Designing a minibinder against a GNAT family acetyltransferase

A histidine sits on a helix beside the target's N-terminal strand, offering a binder both a ring to pack against and a hydrogen-bonding partner. The target is a GNAT family N-acetyltransferase from Staphylococcaceae, and the binder has 70 residues. Every structure and outcome here comes from prediction, with nothing measured at the bench.

Target sequence: MKYKISFQKPLVSDYLHLIKICDLIIKDEKAIYIGLENALFNVTIYDKEKLIAMGRIVGDGATVFHIIDVAVHTAYQKQGLGKLVMDHIMSYIEENSFKGTYVNLISETPANYLYEKYGFKYVREDTPAMFIEY

Starting binder: NFDLYALRPYINSGEYEILSFSQDEDGNYLLTFIRTDDETGERDLVIAVFEENEDGKLILIEIYIYDLDN

Folding the sequences together gives this model.
Amino acid sequence: MKYKISFQKPLVSDYLHLIKICDLIIKDEKAIYIGLENALFNVTIYDKEKLIAMGRIVGDGATVFHIIDVAVHTAYQKQGLGKLVMDHIMSYIEENSFKGTYVNLISETPANYLYEKYGFKYVREDTPAMFIEY
Amino acid sequence: NFDLYALRPYINSGEYEILSFSQDEDGNYLLTFIRTDDETGERDLVIAVFEENEDGKLILIEIYIYDLDN
């Protein structure tokens, strides 16, 4: 078996391992559990039992979608897995969007170039993105 | 009876050949096909698993990919 693709949320332990390997910020485990329970859509990719890629969508199901946790295990990069994750994410959004639906994400380089291929645009200077961390 | 739209990420870059459509022990439906990449000629065996929802629609729940050239 080369890959298994699933549309169920990952186990918290698998999620943590992938996030740690990708050197991403580790959140409180209770928050992770709640967040994974409340995702609108998940795509997860496994090499046997190892979670090697994922992405998920949160939001209100109609007017706003937020794409988060798009991650590919460092040993599996450059094999088209980021594209496969995004293909599924965008298929879900296309099937569930309406006129005026807003879709956003926060990107890092070089992943922003992948997202450009799906039509994502950068915020304008007069409409800056804003954040706070707790 | 099934919609190949859900399989677009797996069939939009080449040729495919359907081998079988069957039902497993859990009542899920399995669509098995070979896909061939247009540019490289590489072949994969793909097993797509569908679950029937309350409305009788088949919902894609899992996909297994096997490399046929290795």
């Amino acid at each position: 078996m080369k890959y298994k693709i699933s549309f169920q949320k990952p186990l918290v332990s698998d999620y943590l391992h992938l996030i740690k390997i990708c050197d991403l910020i580790i959140k409180d485990e209770k928050a992770i559990y709640i967040g994974l329970e409340n995702a609108l859509f998940n795509v997860t990719i496994y090499d046997k039992e190892k979670l090697i890629a994922m992405g998920r969508i949160v939001g209100d199901g109609a007017t706003v979608f937020h794409i988060i946790d798009v991650a590919v295990h460092t040993a599996y990069q450059k094999q088209g897995l980021g594209k496969l994750v995004m293909d599924h994410i965008m298929s879900y959004i296309e099937e569930n969007s309406f006129k005026g639906t807003y879709v956003n994400l926060i990107s890092e380089t070089p992943a922003n170039y992948l997202y450009e291929k799906y039509g994502f645009k950068y915020v304008r200077e007069d409409t800056p993105a804003m954040f706070i961390e707790y | 009876n099934f919609d190949l739209y859900a399989l677009r990420p797996y069939i939009n870059s080449g040729e495919y050949e359907i081998l079988s459509f069957s039902q497993d022990e859990d009542g899920n439906y399995l669509l098995t096909f070979i896909r061939t990449d247009d540019e490289t000629g590489e072949r994969d065996l793909v097993i797509a698993v569908f679950e029937e929802n309350e409305d009788g629609k088949l919902i894609l729940i899992e996909i297994y990919i096997y490399d046929l050239d290795n």

The histidine is target H88. The binder's first helix lies against the helix that carries it, while the binder's fourth strand pairs with the target's N-terminal strand. Each candidate is built on the best design so far, the working design. Residues belong to the binder unless marked as the target's.

The first candidate combines A6S, Y64F and I65Y. A6 grazes target H88, Y64 rests on target M1 and K4, and I65 pairs with the target strand while packing against its K2 and I5. The predicted hold is far looser than the starting design's. No reliable pose emerges. Tyrosine may be too bulky at 65, though the mutations cannot be separated.

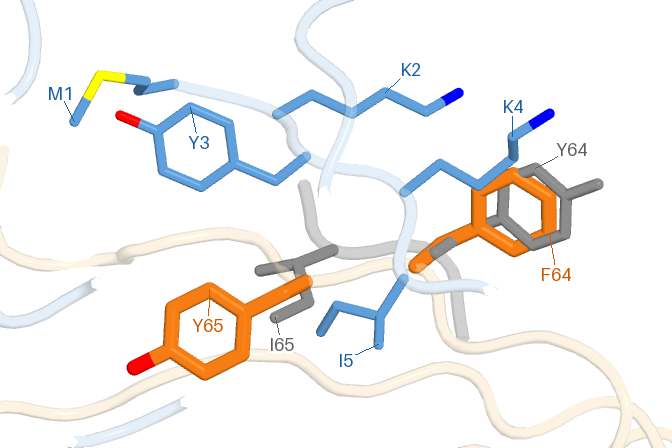
I65Y and Y64F beside target M1 through I5, with old side chains gray, new ones orange and target residues blue. Only one of the repeated predictions is pictured each time, with dashes for its possible hydrogen bonds; the text counts only contacts that most of the models share.

R8L replaces a helix arginine hydrogen-bonded to target S91, and Y66E a strand tyrosine lying on target M1. Together they produce a loss in predicted binding. L8 finds no lasting partner and E66 rests against target K2. Losing the polar bond and the aromatic cover over target M1 probably outweighs a new backbone bond from D67.

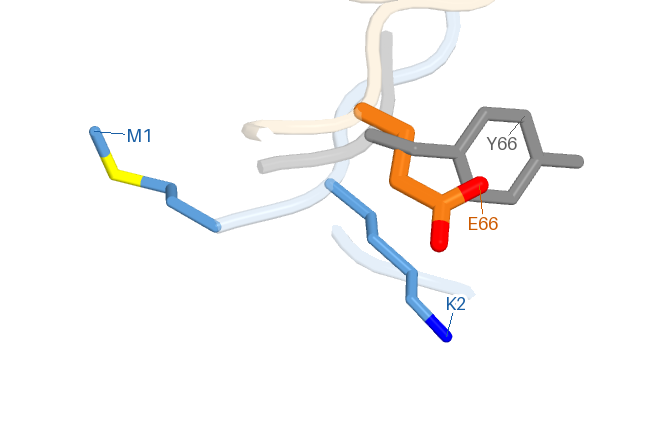
Y66E with target M1 and K2.

Y10I changes a helix tyrosine that packs against target L84 and H88 and hydrogen-bonds to the latter, while T36V lies off the interface. The pair is predicted to favor binding and enters the working design. I10 keeps only the packing on target H88, but P9 reaches target S91 and I61 gains a backbone bond to target F7. The smaller side chain may let helix and strand settle better.

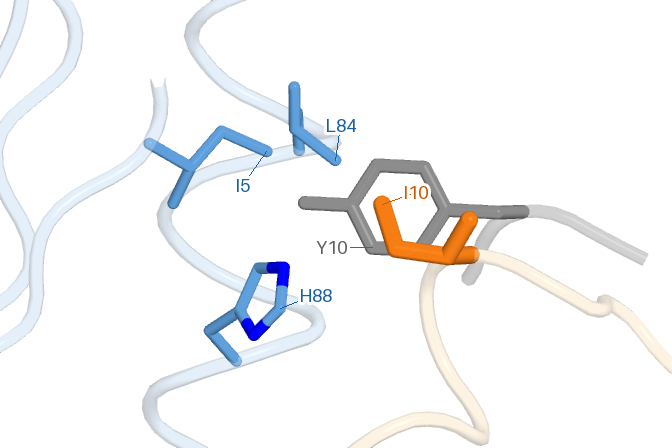
Y10I with target I5, L84 and H88.

Y5A trims a helix residue resting on target E95, alongside Y16V and E51R at noncontacting positions. Computed affinity stays about level, and the working design stands. A5 still touches target E95, its backbone bonds to target S91, and R8 forms a salt bridge with target E95, perhaps compensating for the missing ring.

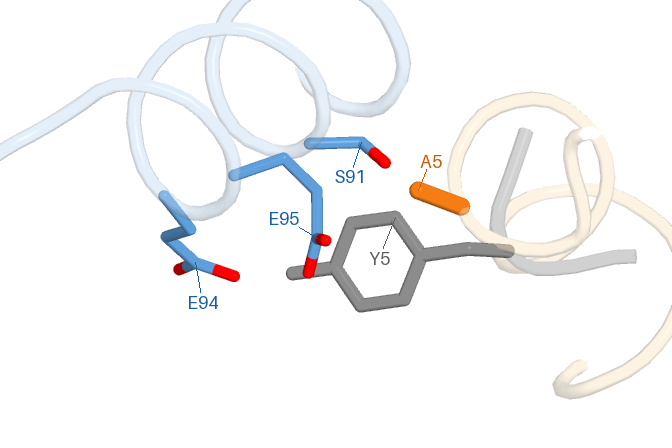
Y5A with target S91, E94 and E95.

Next come D44A, I61L and I63V. D44 forms a salt bridge with target K2, I61 pairs with target F7, and I63 pairs with target I5 while packing against target I5 and F7. The prediction is a steep decline. Both backbone pairings survive, but the salt bridge and the packing at 63 vanish, suggesting that strand pairing alone is insufficient.

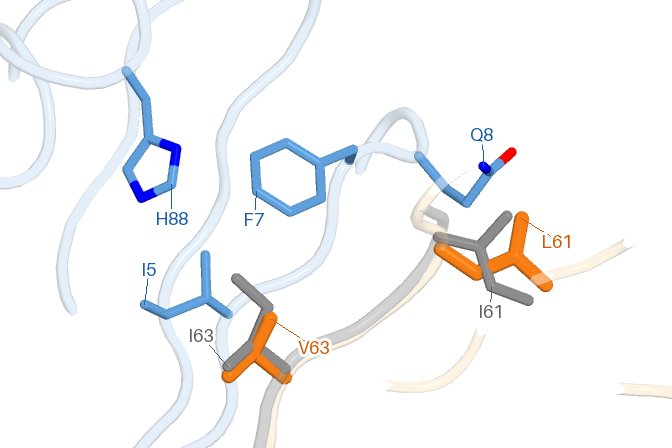
I63V and I61L with target I5, F7, Q8 and H88.

Y5F, E39I and E42D alter, respectively, the ring on target E95, a loop residue grazing target K83 and a salt bridge to target K2. Afterward, modelled affinity is about the same, and none is kept. F5 packs against target S91 and E95, while I39 and D42 make no lasting contact. The hydroxyl at 5 looks dispensable, and D44 may suffice for the target lysine.

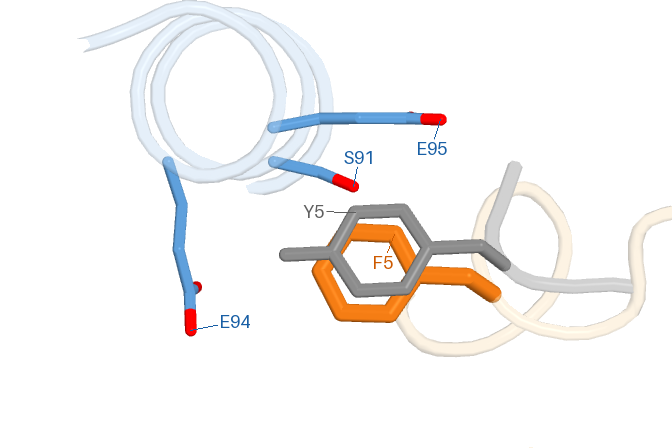
Y5F with target S91, E94 and E95.

I61W, I63W and Y64T rework the fourth strand where it meets target F7, I5, K4 and M1. Against the working design, the expected hold is far looser. The binder cannot be placed with confidence, plausibly because the tryptophans overcrowd the paired strands.

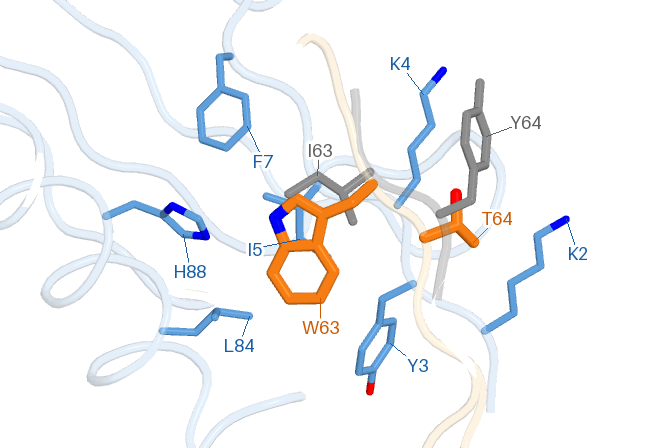
I63W and Y64T with target K4, I5, F7 and H88.

Y5R replaces the ring on target E95, and Y64G the ring on target M1 and K4. The result is a loss in computed binding. R5 and R8 both form salt bridges with target E95, but G64 only brushes the target. Glycine removes packing and makes strands more flexible, which likely costs more than the charges recover.

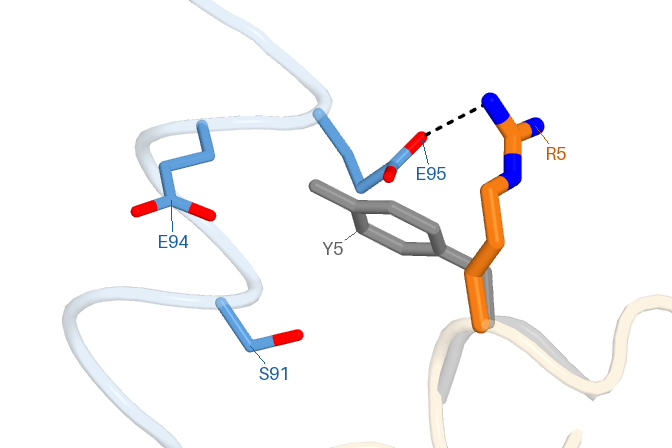
Y5R with target S91, E94 and E95.

Y5W, I10Q and I63E change the residues packed on target E95, on target H88, and on target I5 and F7. The set is predicted to disfavor binding strongly. The pose shifts, W5 disengages and Q10 scarcely reaches the histidine. E63 hydrogen-bonds to target H88 but leaves target F7, and a carboxylate probably suits this greasy patch poorly.

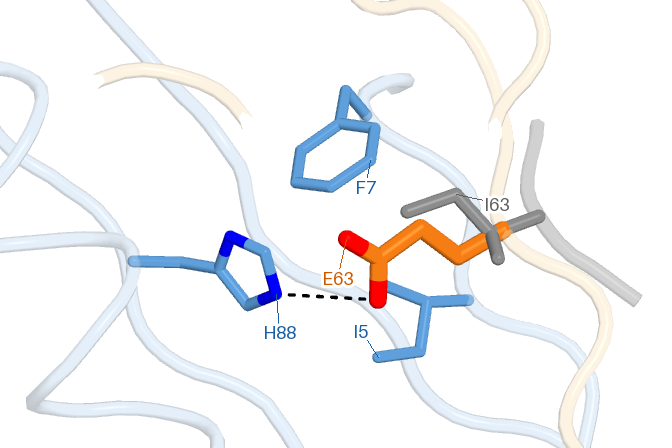
I63E with target I5, F7 and H88.

R8G removes a side chain bonded to target S91 and E94, I10Y restores tyrosine beside target H88, and D24N lies off the interface. Introducing them lowers predicted affinity. Y10 regains its original contacts, G8 holds nothing, and the P9 and I61 contacts that arrived with I10 disappear. That reversal supports the smaller residue at 10, although losing arginine may also contribute.

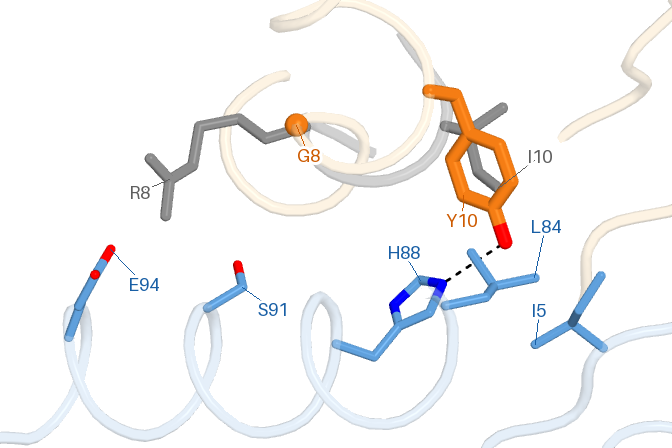
I10Y and R8G with target L84, H88, S91 and E94.

P9S changes a proline nestled against target D87, H88 and S91, while D44K and I65A change residues that engage target K2. Computed binding declines sharply, and no dependable pose remains. Lost packing and a positive charge facing the target lysine are both plausible causes.

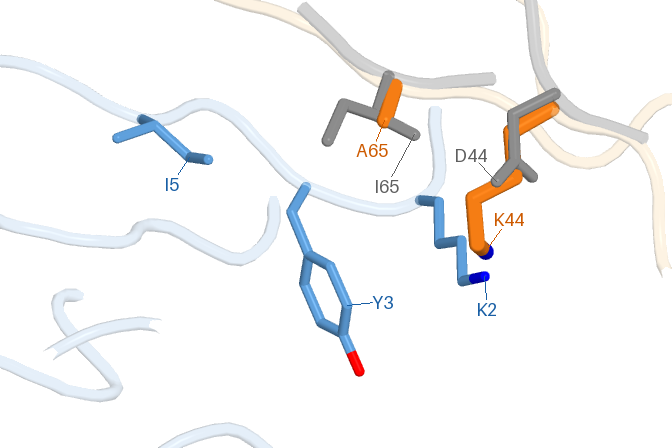
I65A and D44K, laid onto the working design's pose, with target K2, Y3 and I5.

I61Q and I65L replace isoleucines paired with target F7 and with target K2 and Y3. After these mutations, expected affinity is lower. The backbone bonds persist, but L65 lacks isoleucine's packing on target K2. Both mutations also remove beta branching, which may help keep this strand extended.

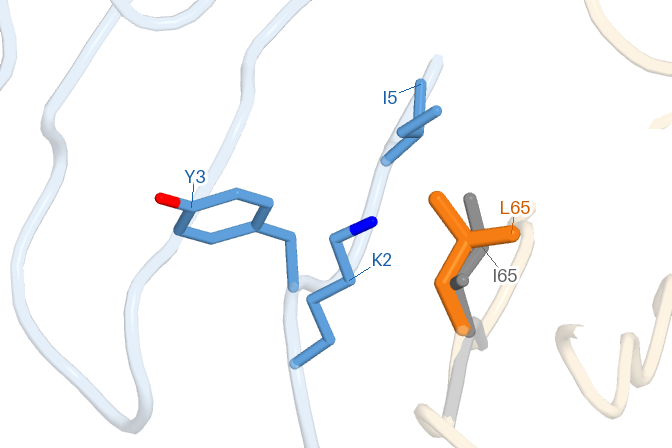
I65L with target K2, Y3 and I5.

L60Y and E62L alter strand residues resting on target F7 and S6, respectively. The modelled hold is far looser. Y60 still meets target F7 and L62 covers target K4 and S6, yet I61 loses its backbone bond to target F7. The new side chains may pry open this end of the pairing.

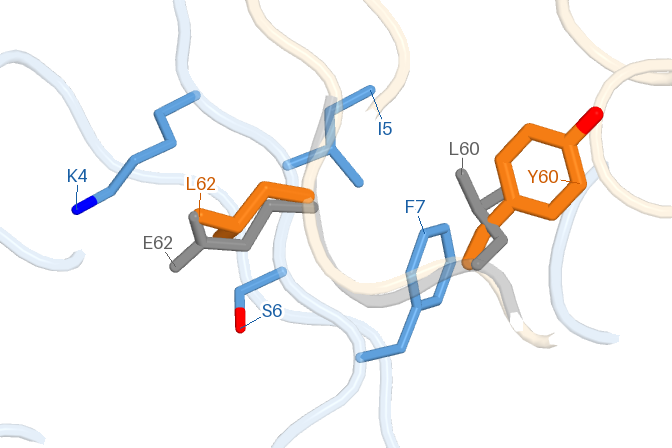
E62L and L60Y with target K4 through F7.

E42W, I63F and Y66F replace a salt bridge to target K2, the isoleucine on target I5 and F7, and the tyrosine on target M1. They produce a large loss in predicted binding. F63 adds contact with target H88 and F66 stays on target M1, but target K2 loses its salt bridges and its packing with I65. Extra bulk at 63 or 42 may disturb the fit around that lysine.

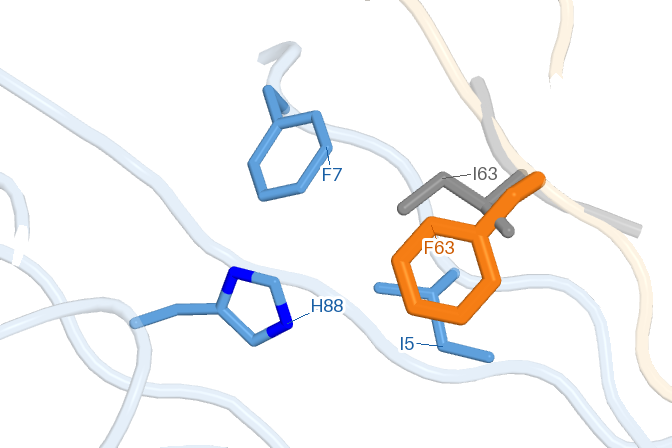
I63F with target I5, F7 and H88.

D3E changes a loop acid close to the like-charged target E95, A6L the helix alanine grazing target H88, and E62D the glutamate on target S6. The combination is computed to favor binding and becomes the working design. E3 is clear of the target, L6 reaches target F7 and F41, and D62 packs on target K4 and hydrogen-bonds to target S6. Y5 also settles against target S91 and Y92. Hydrophobic filling, better polar pairing and reduced repulsion could each contribute.

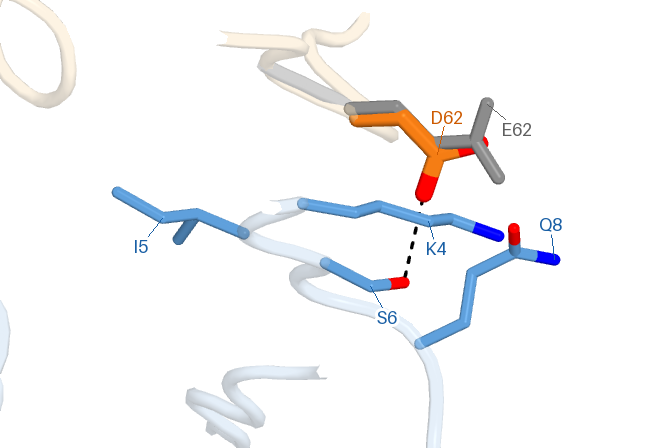
E62D with target K4, I5, S6 and Q8.

F2I and E54K in loops, and V46I in the third strand, change residues without lasting target contact. They raise predicted affinity and are carried forward. The new side chains also stay off the target, though L6 now packs on target H88 and R35 no longer sits near the like-charged target K2. The contacts offer no direct explanation.

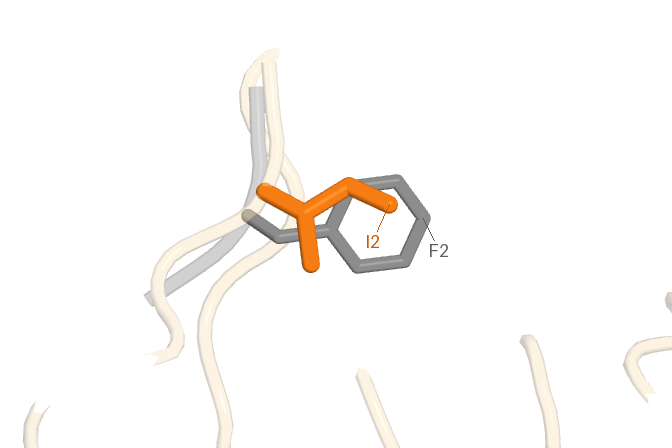
F2I, with no target residue near enough to draw.

This last candidate is the best overall, carrying F2I, D3E, A6L, Y10I, T36V, V46I, E54K and E62D. It is predicted to bind far better than the start, with a confidently modelled interface.

Final binder: NIELYLLRPIINSGEYEILSFSQDEDGNYLLTFIRVDDETGERDLIIAVFEENKDGKLILIDIYIYDLDN

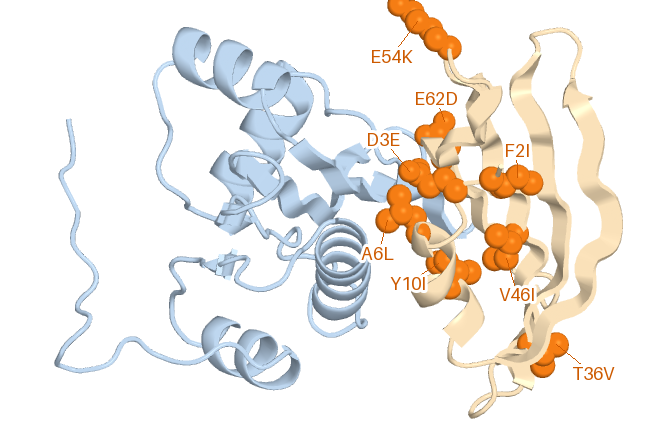
The final complex, with the target pale blue, the binder pale orange and side chains that differ from the start as orange spheres.

The predictions favor a binder that pairs with the target's N-terminal strand through positions 61, 63 and 65, with isoleucine at each. Around them, they favor leucine at 60 against target F7, a short acid at 62 for target S6, aromatic rings at 64 and 66 over target M1, and an acid at 44 facing target K2. On the helix, they favor leucine at 6 among target F7, F41 and H88, arginine at 8 near the target's glutamates, proline at 9, and isoleucine over tyrosine at 10. Position 5 appears to tolerate alanine or phenylalanine.

Because the mutations come in groups, these preferences are inferences. The predictions argue most consistently against shrinking, enlarging or charging position 63 and against replacing I65, and they also discourage stripping the ring from 64 or leaving target K2 without an acidic partner.